# Editing a nanobody against a Eubacteriales sensor histidine kinase

A loop proline, cradled by aromatic side chains of the nanobody, is the landmark of this site on a sensor histidine kinase from Eubacteriales. Every structure and every effect on binding described here comes from computation, not experiment.

Target sequence, possibly a single domain: MQPLYKEAVRLSKLLRFYVEDLLNTGISDGYNMEIEIAPDAENAVLECDARLISRAVNNLVQNSIKHNPQGCEICISLAVSKNQLILAVTDNGTGLSAEKLQELEEKPHYMESTDERLDLRHGLGLLIVGQVAATHNGDFKLSNAFPQGCEATLIFPYILDKQANFADL

Starting nanobody: QVQLQESGGGLVQAGGSLRLSCAASGFTVSGKQMGWYRQAPGKEREFVAWIWGSGSTKYADSVKGRFTISRDNAKNTVYLQMNSLKPEDTAVYYCARRDPGGGGRSHYWGQGTQVTVSS

Predicted structure:
């Protein structure tokens, strides 16, 4: 098991680099990427393992692609809301049925995985995302987006550091 | 700072047409998720049309085939072309932009423009 390596990370920069790298590598035809950083989240700093956050975001992006083989729009967004930093990956695909949303809530895949029948492809990716959220004192939830699609949200405790100098980051 | 200004509402006979405009300031509409909602008296605000950054669109079933959302990046404006209007389309129409900071999925809203369709 890898030790957790947390450092001060400017999330807007991390997310922009992720999207730039994904687009330079080539996303499949029929998929478009957007990024939306709220103005008050532009300089937000999270104490986190940047490698793990990037991996979680990629698992969510790949989940949107996998479940929407016809193509979709994918938006990565970052916002601040009252002591919370909200990182969301949203698609405009078909979304999840109420039955599937309930199933995911009743069987948290990040808790146990010795049973191969629990090792579903998109369930495994969500297990990793849930573990990354938990190790950063955050929360992970999945819901349907408005007006359509799926939204996966990582929510972290966040206190604005008014003494931070973002030029050094 | 984000401001949305709707215009183009008014009174129209059933079967007529109107084009609503949403002029944006404080951000560029290019690449943004934006759309239209409406609210009739005594009812909840309801979805009408949405446009994603790539230009993909979605419509409520009640307006599909009659309404068209579009974007003019040069004018920083989103439009709703409303054809074959019915009295049931009478409502205040609100321009919306997705707000990533509203605890999930809240929107920035304009002040609204009244559309009244008489029989």

Residues are numbered sequentially along each chain, not by an antibody scheme. The target's Pro147 sits beside Phe146, and nearby strands carry the acidic Glu34, Glu36, Glu73 and Glu151. Each trial edits the working design, meaning the best nanobody so far, and is compared with it.

## Q33I

What happens when Gln33 in CDR1 becomes isoleucine? Predicted binding is far weaker. Gln33 only grazes the target's Glu34 and Cys75, and the variant cannot be placed reliably on the target, so the contacts do not explain the loss.

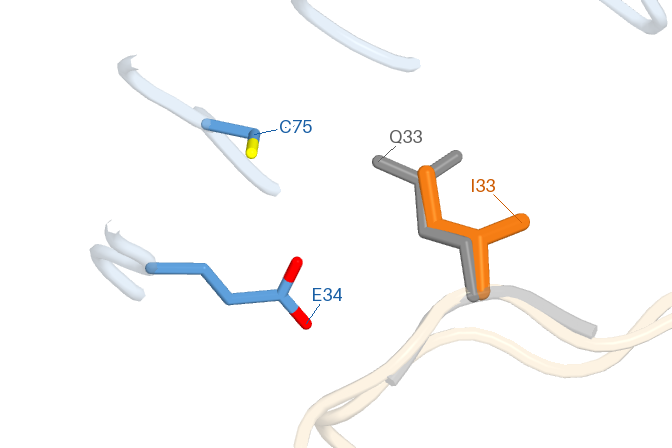
Q33I laid onto the earlier design's pose, with the old side chain gray, the new one orange and target Glu34 and Cys75 blue. Dashes in these pictures mark polar contacts in a single prediction; the description keeps to bonds found in a majority of the models.

## G101A+G104S

How does CDR3 respond when two glycines gain small side chains? The calculation favors the pair, and both edits enter the working design.

Ala101 brushes the target's Ala79 and Ser81, as glycine does, and also Val80 and Ile86. Where Gly104 hardly reaches target Glu151, Ser104 hydrogen bonds to it through the backbone. The serine also rests against target Ala145 and Phe146 and bonds to the latter's backbone. Position 104 changes more, but neither edit is tested alone.

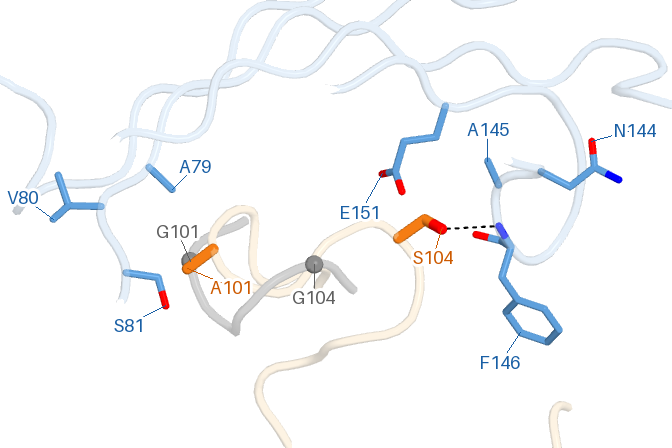
G101A+G104S near target Ala79, Ser81, Phe146 and Glu151, with the old binder laid onto the new pose.

## G53D+G103D

What if aspartates replace Gly53 in CDR2 and Gly103 in CDR3? The predicted effect is strongly negative.

Gly53 lightly touches target Glu73. Asp53 packs against target Glu34 and makes a backbone hydrogen bond to it, but brings like charges together. The binder's Ser54 also loses its backbone bond to Glu73, while position 103 still only skims target Glu151. Repulsion is a plausible cause, though the edits cannot be separated.

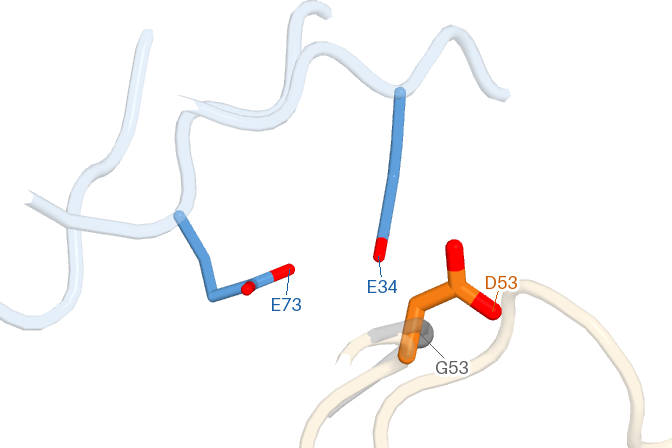
G53D beside target Glu34 and Glu73.

## R97K

Does it matter which basic residue occupies position 97 in CDR3? Predicted binding is stronger with lysine, which is carried forward. Both residues form a salt bridge with target Glu36, but the binder's Lys32 now packs against that glutamate too. Lysine's smaller tip may leave room for it.

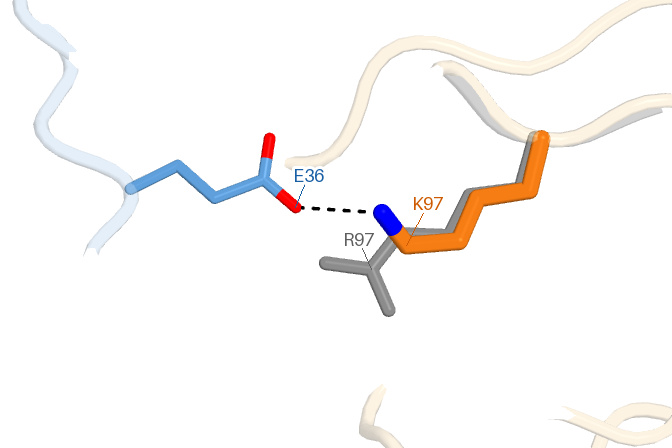
R97K beside target Glu36.

## R98I

How does isoleucine fare in place of Arg98 in CDR3? This variant is expected to be a much weaker binder. Arg98 forms a salt bridge with target Glu151, whereas the variant has no dependable modelled pose. A branched hydrocarbon may be a poor match for such polar surroundings.

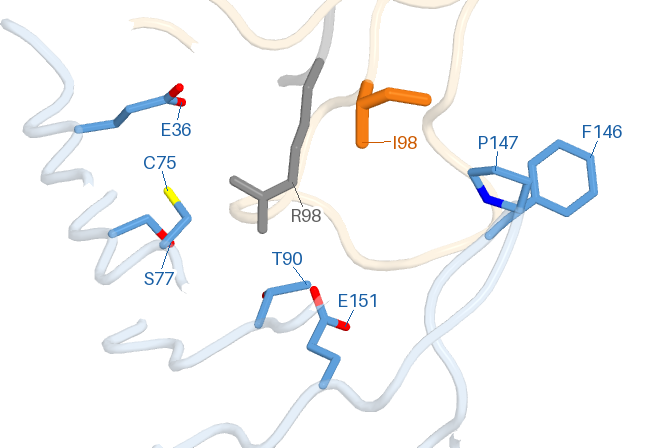
R98I with target residues including Glu36, Ser77, Thr90 and Glu151.

## S54G

What follows from removing the side chain of Ser54 in CDR2? The edit is predicted to be advantageous and joins the working design.

Ser54 contacts the target's Asn32, Glu34 and Glu73, while Gly54 keeps only a backbone hydrogen bond to Glu73. However, the binder's Gly55 and Ser56 gain backbone bonds to that glutamate, and the Ser56 hydroxyl joins in. The loop seems to settle around the carboxylate, a natural partner for backbone NH groups.

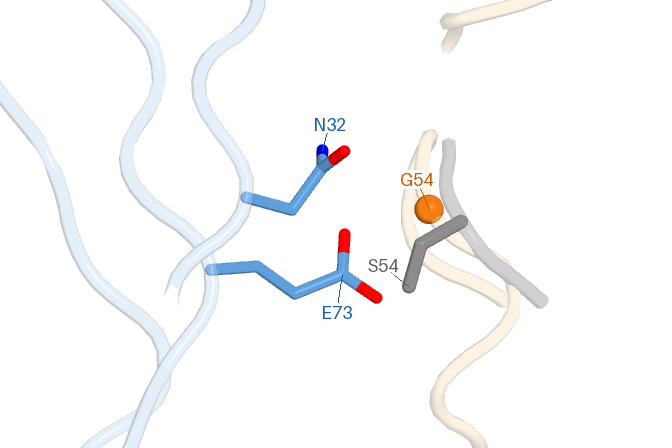
S54G beside target Asn32 and Glu73.

## G54H

And if the same position takes histidine? Predicted binding is about the same, so glycine stays. His54 retains the backbone bond to target Glu73, packs against it and target Asn32 and Glu34, and hydrogen bonds to Glu34. The added contacts bring no clear benefit, but the result suggests that small size alone does not explain glycine's advantage over serine.

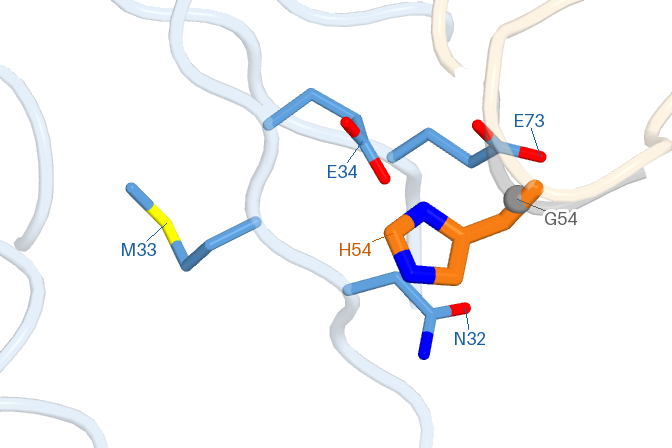
G54H with target Asn32, Met33, Glu34 and Glu73.

## K32N+G103K

What if CDR1 gives up a lysine while CDR3 gains one? The calculation disfavors the combination.

Lys32 lies against target Glu36, which the shorter Asn32 scarcely reaches, and Lys103 finds no lasting partner. The binder's Arg98 gains a salt bridge to Glu36, but its Ser104 loses the backbone bond to target Glu151. Either edit could be responsible.

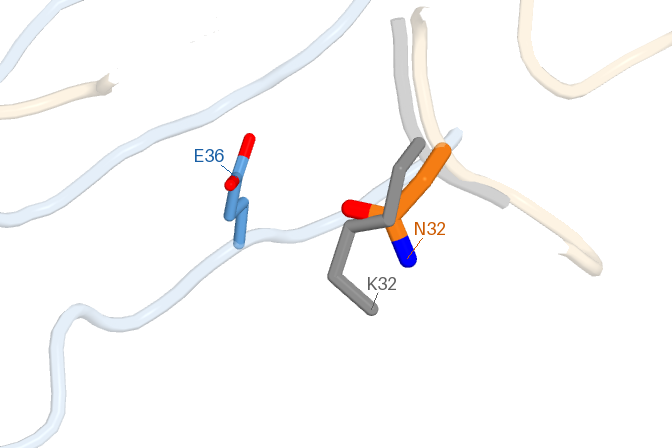
K32N beside target Glu36.

## G55P

How does CDR2 take a proline at position 55? It is predicted to be tolerated, without gain, and is not kept. Lacking a backbone NH, Pro55 forfeits glycine's bond to target Glu73 and only brushes that residue and target Asn32. A new hydrogen bond from the binder's Ser56 to target Asn92 may compensate.

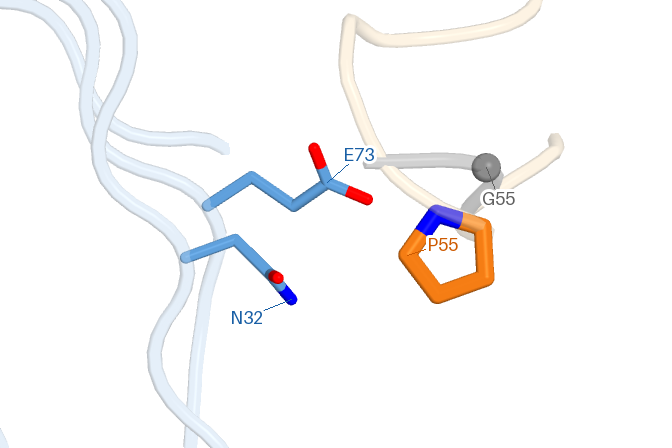
G55P near target Asn32 and Glu73.

## W50Y

What does a smaller aromatic ring do at position 50 in CDR2? The predicted effect is neutral, and tryptophan remains. Tyr50 sits against target Pro147 as Trp50 does, so a single ring appears to cover the proline adequately.

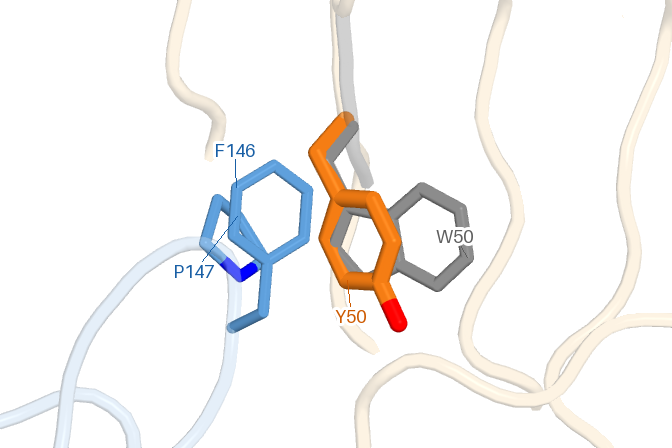
W50Y with target Phe146 and Pro147.

## W50M

And methionine, with no ring at all? Predicted binding is essentially unchanged, so Trp50 again stays. Met50 still packs against target Pro147, although the binder's Lys58 loses its hydrogen bond to target Gln148. Nonpolar contact seems to matter more here than aromaticity.

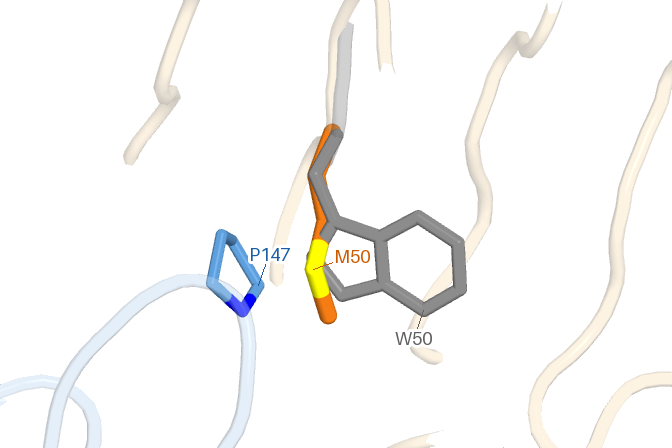
W50M beside target Pro147.

## G53R

How does arginine compare with Gly53 in CDR2? The edit is predicted to be damaging.

Arg53 packs against target Glu34 and bonds to the backbone of target Met33, but glycine's backbone bond to target Glu73 disappears. The binder's Lys58 also loses its packing and hydrogen bond with target Gln148. With the aspartate variant in mind, a side chain here may disturb the loop whatever its charge.

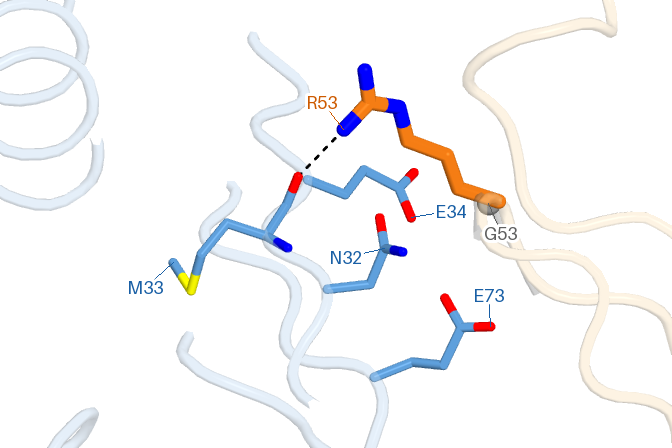
G53R with target Asn32, Met33, Glu34 and Glu73.

## R98Q

What happens when Arg98 in CDR3 becomes glutamine? The calculation shows no real preference, and arginine is retained. Gln98 lacks the salt bridge to target Glu151 and only grazes target Glu36, but the binder's Ser104 gains a hydrogen bond to Glu151. Set beside isoleucine, this suggests that a flexible polar side chain suffices without a charge.

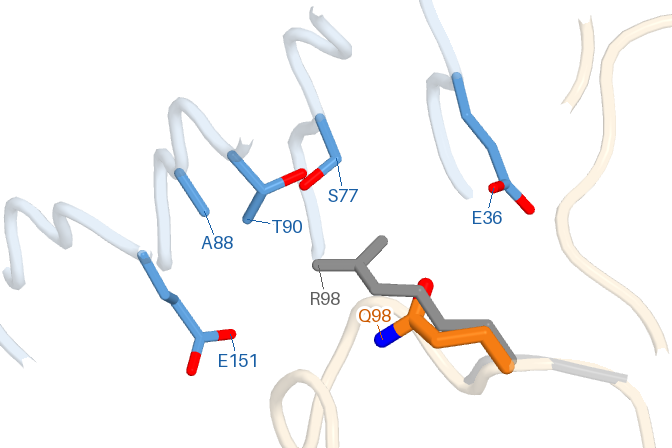
R98Q among target Glu36, Ser77, Ala88, Thr90 and Glu151.

## R98K+S104T

What do two conservative edits in CDR3 add up to? The variant is expected to bind about equally well, and neither edit is kept.

Lys98 preserves the salt bridge to target Glu151. Thr104 leaves serine's partners, target Ala145, Phe146 and Glu151, for target Ile86, and the binder's Arg105 comes off Phe146. In return, the binder's Gly103 makes a backbone bond to Glu151, and its Pro100 gains contacts with target Ala38 and Ser77. These exchanges appear to balance.

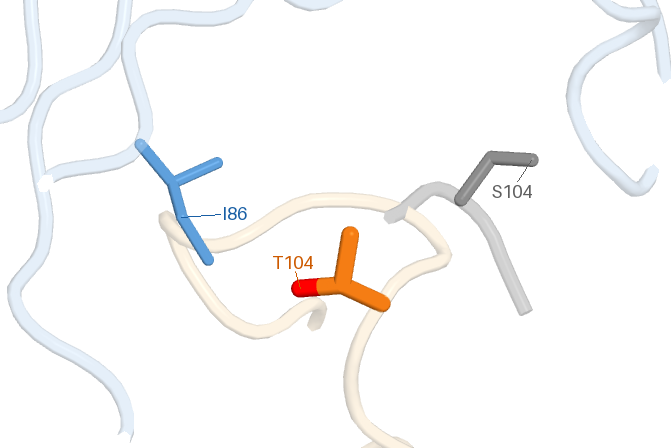
S104T near target Ile86, with the old binder laid onto the new pose.

## P100I

How does isoleucine serve in place of Pro100 in CDR3? It is predicted to be tolerated but no better, so proline stays. Both pack against the target's Glu36 and Ala79, and isoleucine extends to target Ala38 and Ser77. Either nonpolar shape seems adequate.

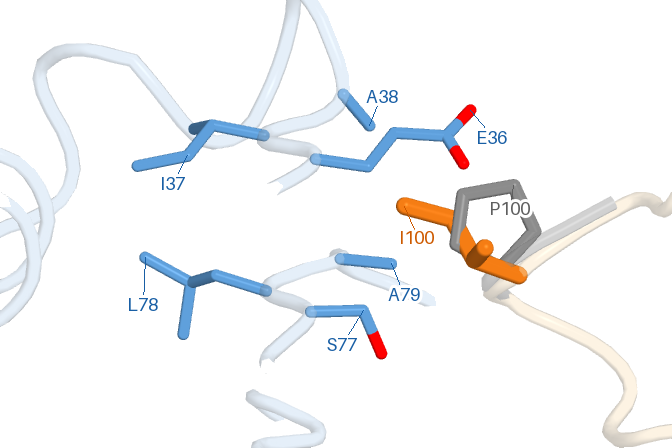
P100I with target residues including Glu36, Ala38, Ser77 and Ala79.

## A101D

What if Ala101 in CDR3 becomes aspartate? Predicted binding is weaker. Alanine's light contacts around target Ala79 give way to a carboxylate close to target Asp40, which probably repels it. The binder's Pro100 trades Ala79 for target Ala38, and its Lys32 stops packing against target Glu36.

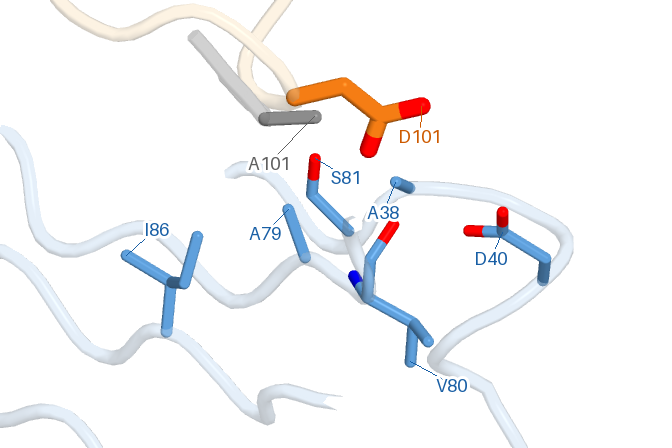
A101D with target residues including Asp40, Ala79, Ser81 and Ile86.

## S54G+R97K+G101A+G104S

The best design of the series carries these four edits. It is expected to be a far stronger binder than the start, and its interface is modelled with confidence.

Final nanobody: QVQLQESGGGLVQAGGSLRLSCAASGFTVSGKQMGWYRQAPGKEREFVAWIWGGGSTKYADSVKGRFTISRDNAKNTVYLQMNSLKPEDTAVYYCAKRDPAGGSRSHYWGQGTQVTVSS

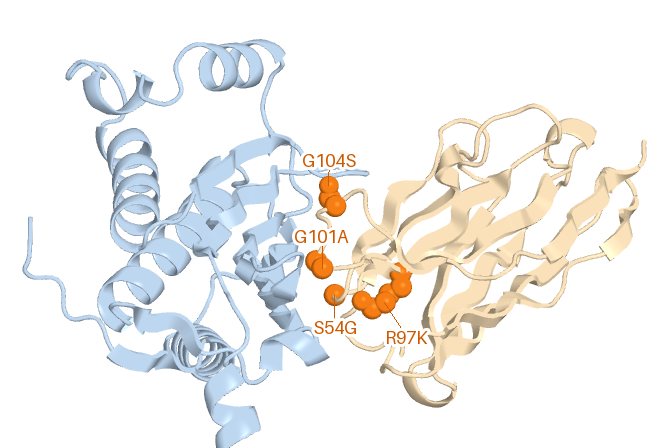
The final complex, with the target pale blue, the binder pale orange and side chains that differ from the start as orange spheres.

## What the predictions favor against this target

Around the target's Phe146 and Pro147, the predictions favor nonpolar cover, supplied by the binder's Tyr37, Phe47, Trp50 and Trp52 with help from Lys58 and Arg105. Of these, only position 50 is varied, and it accepts tyrosine or methionine.

Target Glu73 is held by the binder's backbone from 53 to 56 and by the Ser56 hydroxyl. The calculation prefers glycine at 53 and glycine or histidine at 54, and allows proline at 55.

In CDR3, it favors Lys97 facing target Glu36, a flexible polar residue at 98 and a nonpolar one at 100, with Ala101 and Ser104 as a pair.

The predictions argue against isoleucine at binder positions 33 or 98, arginine at 53, the combination K32N+G103K, and new aspartates close to the target's own acidic residues.